# Fitting a nanobody to holo-[acyl-carrier-protein] synthase

How do you grip a surface that is both charged and oily? This largely helical site on bacterial holo-[acyl-carrier-protein] synthase places acidic and basic side chains beside a hydrophobic patch. A binder must satisfy the polar groups while covering the greasy ones.

The target: MPIGLGVDIITISRMRDVLETGGKVFMDKVFTPWEQQRAETHPDRVAYLAMTFAAKEAIFKTFGIGWETGVQFKEIEVRDGEHGEPIPVLTGRFAELASGRDVSRVLLSLSYDGDYAVAVATLSK

The starting nanobody: EVQLVESGGGLVQAGESLRLSCAASGSISSFSGLGWYRQPPGKQREGVAAILNERNSFYAESVKGRFAISKANAKNTVYLQMNSLRPEDTAVYYCKVTRRGQSYWGQGTQVTVSS

Predicted complex (target, then binder):
């Protein structure tokens, strides 16, 4: 039984504007080196980044906490699983928080269509 | 076309604070990308701060903890609060906004920090 649920949606056009304005400062703060490199091989770079950002927001929401807790975006890395499925990897402060709640599994689903990118995340023990 | 006017620059002593403003023509709520850049003397323009959303702002490491970016939608204005200024913060500061893939720059405002 899931013990947390989170969802996030962002428009791809909004992500494009943020990337353009924020440049390297934004990119390096939010995305891990692996994610940045993986974005370059995705058919739609900006859609990938938008989905990845939405994934991190969705996962954050499953814990019911605000960003003021000190956790950072790069403490959540979204990797490719064996079949291309999104696999979240938690590190640092966020991993400690998950361990403290006996979270054994974080499930993630991503999609985009048109200008919308969406992510859904669940926590289970 | 979007026009941006920066203000609030000037000459200050190290340790003091300044608040830069960037007033935009039209509604700032329609802009998704909002940020500040600076160009130190003899160097390339570099990013300083950017707003992602209502809860998240991002900063260059050299200014983290000292600078704060914000916006006031009702005033169509983006701000940069600069605290604990250092001589190396001396630069022309530019705001940058992006809407629908189009980027717009302000004219720049000079900030000079003397020791």
């Amino acid at each position: 039984m899931p013990i947390g649920l989170g969802v996030d949606i962002i428009t791809i056009s909004r992500m494009r504007d943020v990337l353009e304005t924020g440049g390297k400062v934004f990119m390096d703060k939010v995305f891990t080196p692996w994610e940045q490199q993986r974005a370059e091989t995705h058919p739609d770079r900006v859609a990938y980044l938008a989905m990845t950002f939405a994934a991190k927001e969705a996962i954050f929401k499953t814990f019911g906490i605000g960003w003021e807790t000190g956790v950072q975006f790069k403490e959540i890395e979204v990797r490719d699983g064996e079949h291309g499925e999104p696999i979240p990897v938690l590190t640092g402060r966020f991993a400690e928080l998950a361990s403290g709640r006996d979270v054994s599994r974080v499930l993630l689903s991503l999609s985009y269509d048109g200008d919308y990118a969406v992510a859904v995340a669940t926590l289970s023990k | 076309e979007v026009q941006l006017v920066e203000s609030g620059g000037g000459l200050v002593q190290a340790g003091e604070s300044l608040r830069l403003s960037c007033a935009a023509s039209g509604s700032i709520s329609s802009f998704s990308g909002l940020g500040w850049y600076r160009q130190p003397p003899g160097k390339q323009r570099e990013g300083v701060a950017a707003i992602l959303n209502e809860r998240n702002s991002f900063y260059a490491e050299s200014v983290k903890g000292r600078f704060a970016i914000s916006k006031a939608n009702a005033k169509n204005t983006v701000y940069l609060q600069m605290n604990s200024l250092r001589p190396e913060d001396t630069a022309v500061y530019y705001c940058k906004v992006t809407r629908r893939g189009q980027s717009y720059w302000g004219q720049g405002t000079q900030v000079t920090v003397s020791s």

All structures and outcomes here are computed, and none has been confirmed by experiment. Residues are numbered sequentially along each chain, without an antibody numbering scheme.

At the start, the binder's CDR1 and CDR3 loops meet target residues R14, D17, E20 and T21. Its CDR2 covers the hydrophobic patch, including target V18, F26, F53 and F73, while binder R55 forms a salt bridge with target E57. Each round makes one change to the running best, initially this sequence.

## Round 1: G33Q

Is the G33Q variant predicted to bind more strongly?

Prediction: No, far more weakly. Binder G33, in CDR1, hydrogen-bonds to target T21 through its backbone. With glutamine, no reliable complex emerges. Such a close backbone approach probably leaves no room for a side chain.

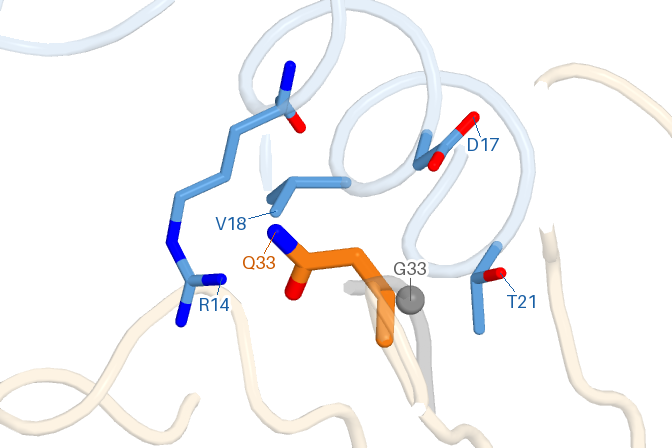
G33Q overlaid on the earlier pose near target R14, D17, V18 and T21, with the old side chain gray, the new one orange and target residues blue. Here and below, any dashes link polar atoms that lie close in one sampled model; the description keeps to bonds found in a majority of the models.

## Round 2: G101Y

Does G101Y strengthen or weaken the modelled complex?

Prediction: It weakens it greatly. In CDR3, the backbone of G101 hydrogen-bonds to target D17, whereas the tyrosine variant has no convincing placement. Glycine permits backbone angles that other residues resist, and this loop may need them.

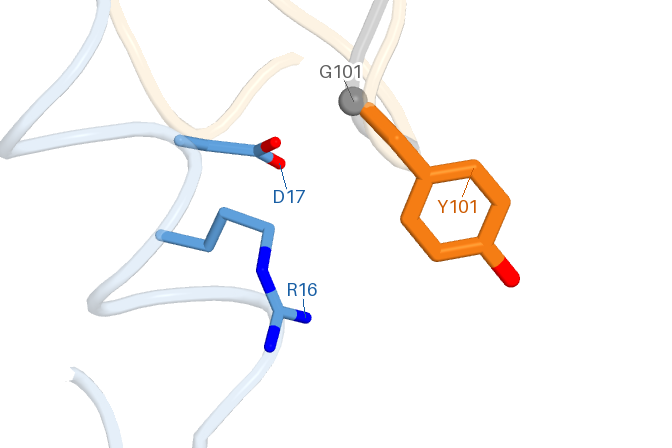
G101Y with target R16 and D17.

## Round 3: R99G

Where does R99G stand against the running best in predicted binding?

Prediction: Ahead, so the change is kept. Arginine and glycine at this CDR3 position both only graze target D17, and binder S103 loses its hydrogen bond to target E20. Those contacts don't explain the gain. Perhaps glycine lets the loop settle more comfortably.

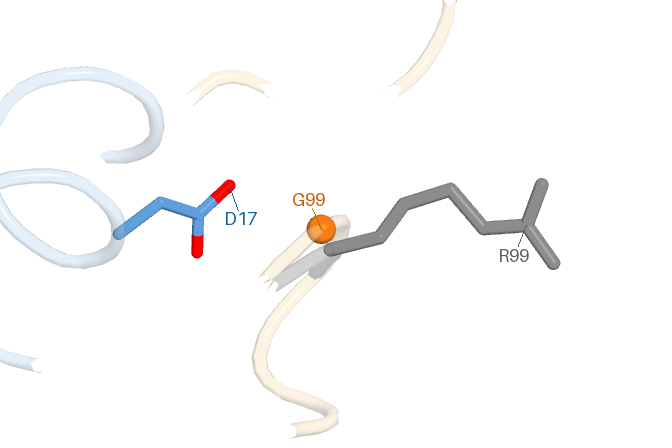
R99G with target D17.

## Round 4: V97F

Is V97F expected to bind more tightly?

Prediction: No, it looks comparable, and valine stays. Both side chains at this CDR3 position only brush target T21, so the larger ring seems to find nothing extra to cover.

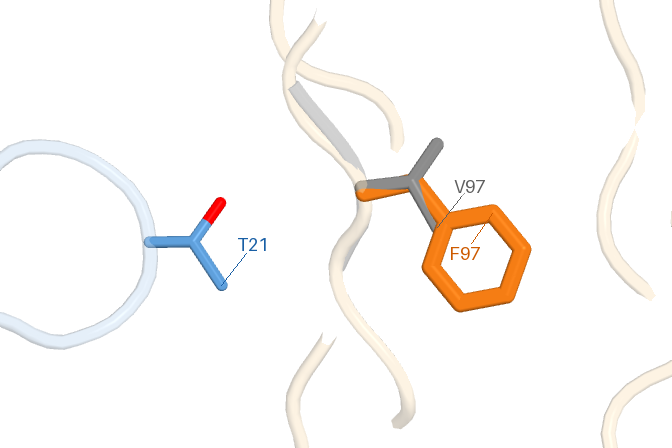
V97F with target T21.

## Round 5: G101W

Does G101W make the computed complex stronger or weaker?

Prediction: Much weaker. Replacing the glycine whose backbone bonds to target D17 again leaves no trustworthy pose. Tryptophan and tyrosine are both bulky, so either crowding or lost backbone freedom could be responsible.

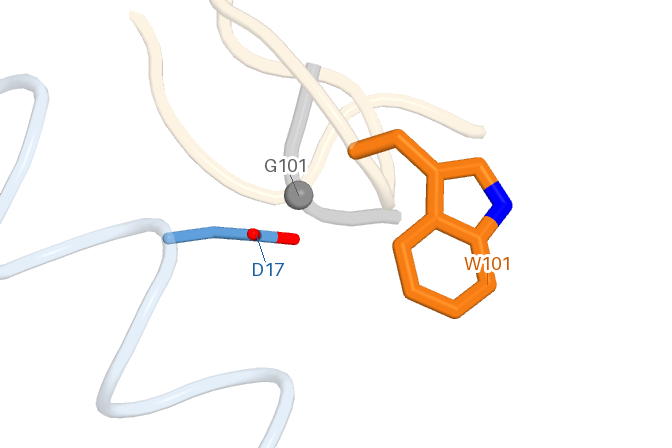
G101W overlaid on the earlier pose, with target D17.

## Round 6: L52M

How does L52M compare with the running best in modelled binding?

Prediction: It moves ahead and is carried forward alongside R99G. In CDR2, leucine rests against target V18, F26 and F53, with a backbone hydrogen bond to R14. Methionine keeps all of that and also reaches target I10 and M15. Its longer, flexible, nonpolar chain plausibly fits this greasy pocket better.

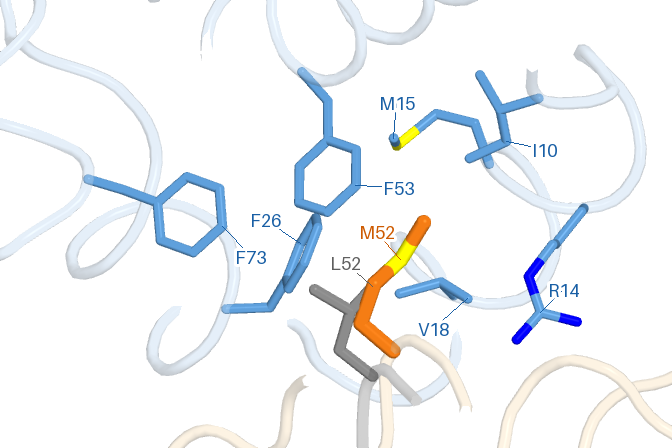
L52M among target I10, R14, M15, V18, F26, F53 and F73.

## Round 7: R100N

Is R100N predicted to bind more strongly?

Prediction: No, about equally, so arginine remains. This CDR3 residue hydrogen-bonds to target D17 through its backbone, and asparagine does the same. The positive charge appears to add little, despite the nearby acid.

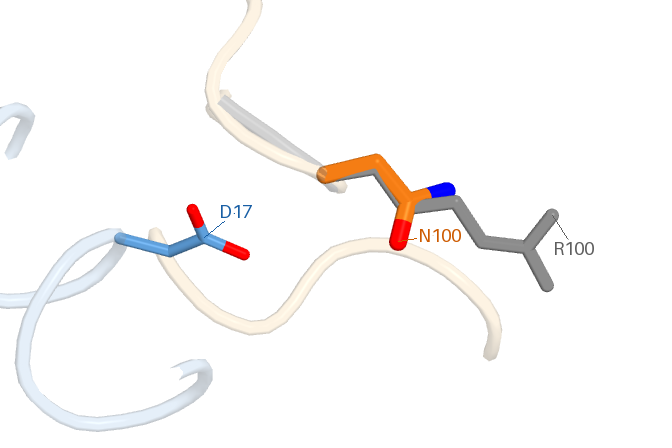
R100N with target D17.

## Round 8: F58Y

Does F58Y strengthen or weaken the predicted complex?

Prediction: It weakens it sharply. Either ring at this CDR2 position lies against target F26, K29, V30 and F73, but with tyrosine, binder R55 loses its salt bridge to target E57. The added hydroxyl may sit poorly in these largely nonpolar surroundings and nudge the loop.

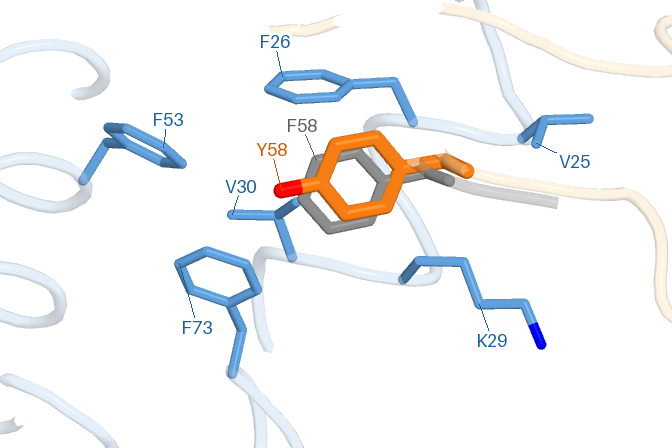
F58Y among target V25, F26, K29, V30, F53 and F73.

## Round 9: S32I

Where does S32I rank against the running best in computed binding?

Prediction: Far behind. Serine in CDR1 nestles against target R14 and D17, while isoleucine leaves the complex without a dependable pose. A branched, oily side chain is probably a poor match for this charged spot.

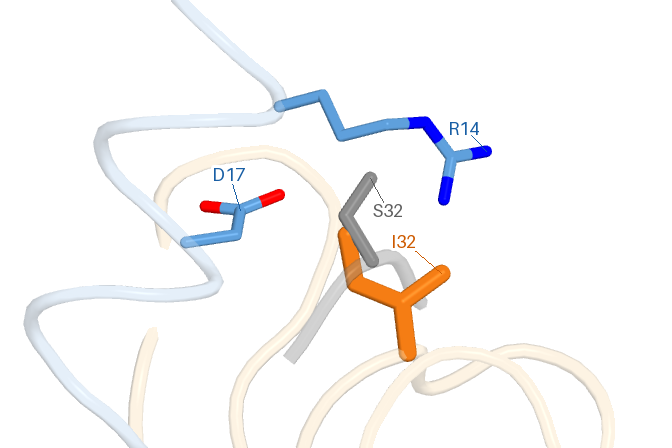
S32I with target R14 and D17.

## Round 10: G35H

Should we expect G35H to bind more strongly?

Prediction: No, much more weakly. G35, in CDR1, makes only glancing contact with target T21, yet the histidine variant cannot be placed with confidence. Light contact need not mean spare room: the ring may crowd the target or the binder's own residues.

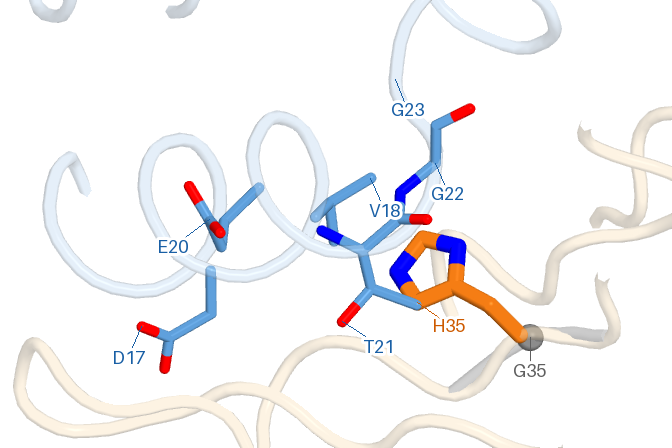
G35H overlaid on the earlier pose, with target D17, V18, E20, T21, G22 and G23.

## Round 11: G33S

Does G33S tighten or loosen the modelled complex?

Prediction: It loosens it greatly. Glycine's backbone bonds to target T21, but serine, like glutamine, gives no credible pose. That even a small side chain costs so much suggests this position needs glycine itself.

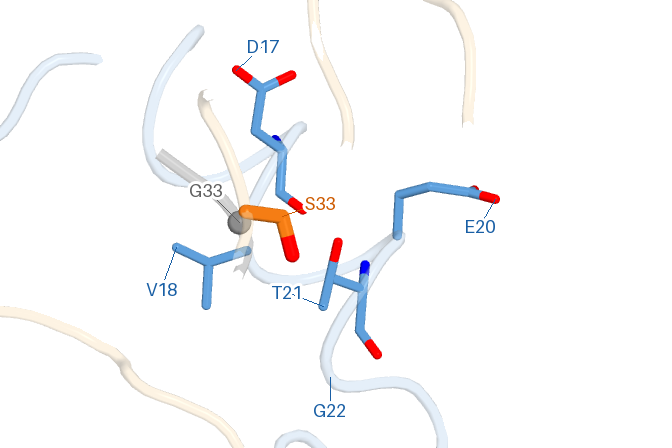
G33S overlaid on the earlier pose, with target D17, V18, E20, T21 and G22.

## Round 12: M52H

How does M52H fare against the running best in predicted binding?

Prediction: It falls far behind. Histidine retains the backbone bond to target R14 and contact with V18, F26 and F53, but gives up I10 and M15. Leucine also lacked that reach, so polarity is a likely further cost: burying an imidazole strips water from its nitrogens.

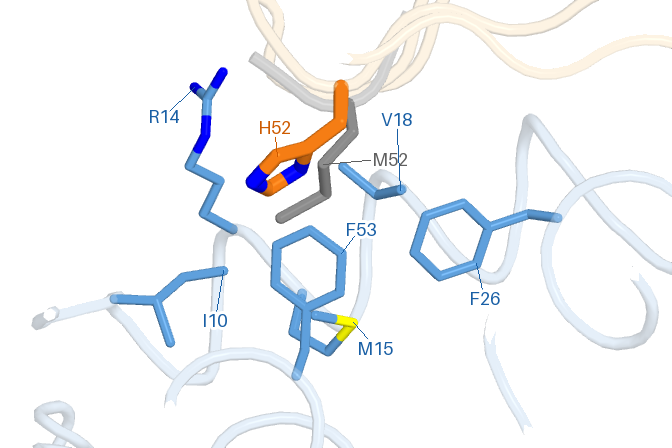
M52H among target I10, R14, M15, V18, F26 and F53.

## Round 13: R100Q

Is R100Q computed to bind more strongly?

Prediction: No, it looks comparable and is not adopted. Glutamine preserves the backbone hydrogen bond to target D17, as asparagine did. The main chain seems to do the work here.

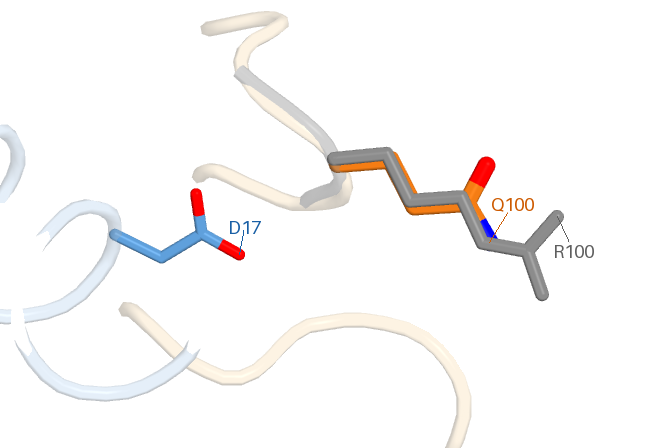
R100Q with target D17.

## Round 14: T98I

Does T98I strengthen or weaken the modelled complex?

Prediction: It weakens it severely. T98, in CDR3, sits against target D17 and E20 and hydrogen-bonds to T21 through both backbone and side chain. With isoleucine, the pose becomes uncertain. Both residues are branched, so the missing hydroxyl and added bulk are the likely causes.

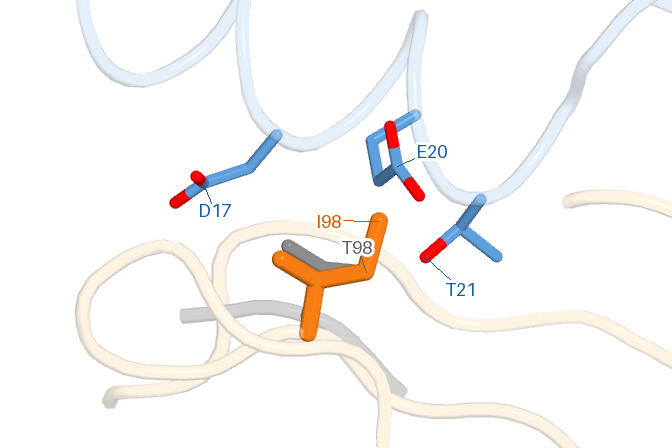
T98I overlaid on the earlier pose, with target D17, E20 and T21.

## Round 15: G99R

Where does G99R stand against the running best in expected binding?

Prediction: Behind, so glycine stays. The restored arginine still only skims target D17. Binder S32 and S103 regain hydrogen bonds to target D17 and E20 respectively, but binder T98 loses its backbone bond to target T21. Glycine may help by letting its neighbor make that bond, which could matter more than those regained.

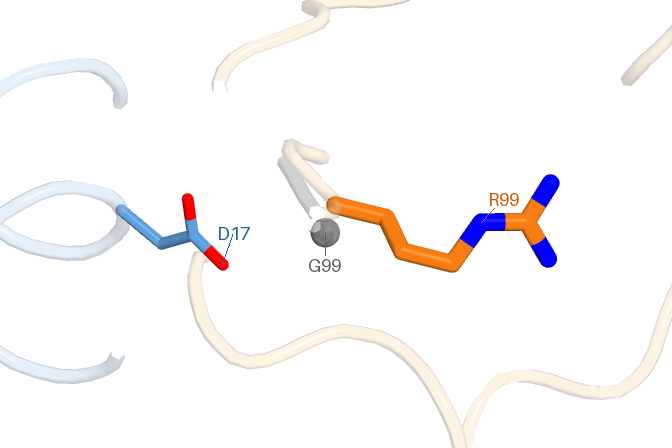
G99R with target D17.

## Round 16: M52Y

Is M52Y predicted to bind more strongly?

Prediction: No, about as well, and methionine stays. Tyrosine keeps the backbone bond to target R14 and touches I10, V18 and F53, trading M15 and F26 for packing against R14. Its broad ring may supply enough nonpolar surface to compensate. Binder R55 also loses its salt bridge to target E57, so that loss alone probably doesn't explain the F58Y result.

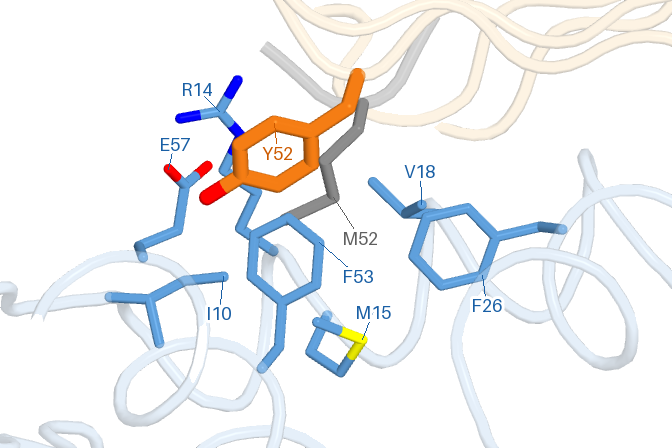
M52Y among target I10, R14, M15, V18, F26, F53 and E57.

## Round 17: I51Y

Does I51Y make the computed complex stronger or weaker?

Prediction: Stronger, and it joins R99G + L52M in the running best. Isoleucine at this CDR2 position hardly reaches target V18, and tyrosine makes no consistent target contact. The contacts offer no explanation, though the ring might support the loop from within the binder.

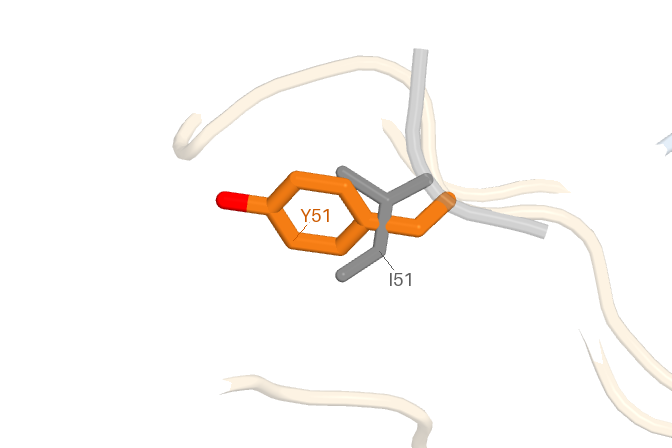
I51Y, with no target residue close enough to be drawn.

## Round 18: M52F

How does M52F compare with the running best in predicted binding?

Prediction: Level, so methionine is retained. With Y51 next door, methionine contacts target V18, F26 and F53. Phenylalanine exchanges F26 for I10 and R14 while keeping the backbone bond to R14. As with tyrosine, a large ring seems to be an alternative way to fill the pocket.

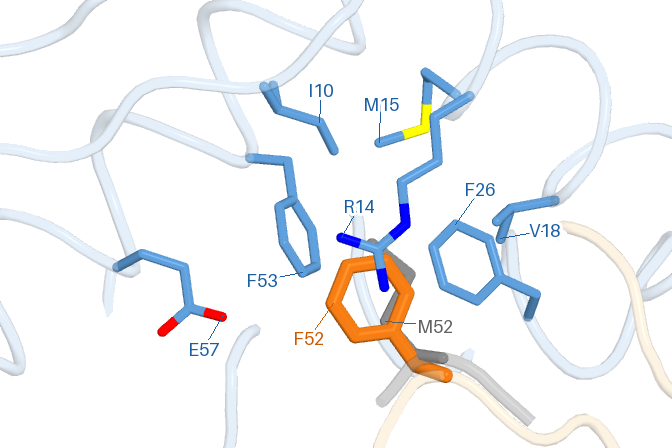
M52F among target I10, R14, M15, V18, F26, F53 and E57.

## The best design

The overall best carries I51Y + L52M + R99G. It has a confidently modelled interface and is predicted to bind far better than the start.

Its sequence: EVQLVESGGGLVQAGESLRLSCAASGSISSFSGLGWYRQPPGKQREGVAAYMNERNSFYAESVKGRFAISKANAKNTVYLQMNSLRPEDTAVYYCKVTGRGQSYWGQGTQVTVSS

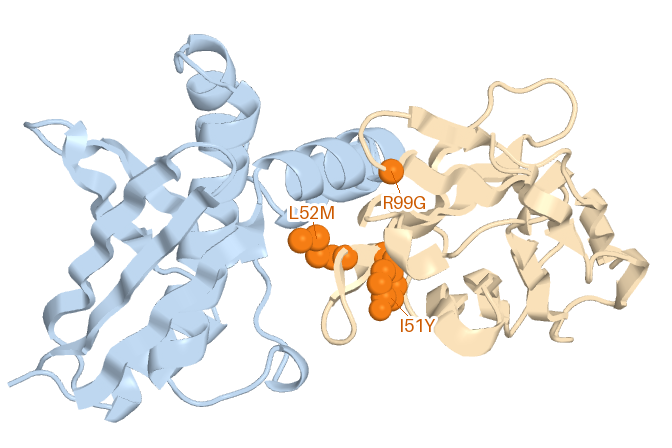
The whole final complex, with the target pale blue, the binder pale orange and side chains that differ from the start as orange spheres.

## What this target wants

Along target D17, E20 and T21, the predictions favor a close, polar fit. Keep the binder's small S32, the glycines at 33, 35 and 101, and the hydroxyl of T98. Glycine also beats arginine at 99, while position 100 works through its backbone and accepts arginine, asparagine or glutamine.

Over the hydrophobic patch, they favor phenylalanine at binder position 58 and methionine at 52, where phenylalanine or tyrosine does about as well. Tyrosine at 51 appears to help indirectly.

The final model also has salt bridges from binder R55 to target E57, binder E61 to target K29 and binder K96 to target E20. Binder Y37 hydrogen-bonds to the backbone of target T21, and binder N56 bonds to target E57 while resting on W67 and F73. None of these binder positions was varied, so their individual worth is unknown.

The predictions argue against added bulk where the loops hug the target, isoleucine at 32 or 98, histidine at 52 and an extra hydroxyl at 58.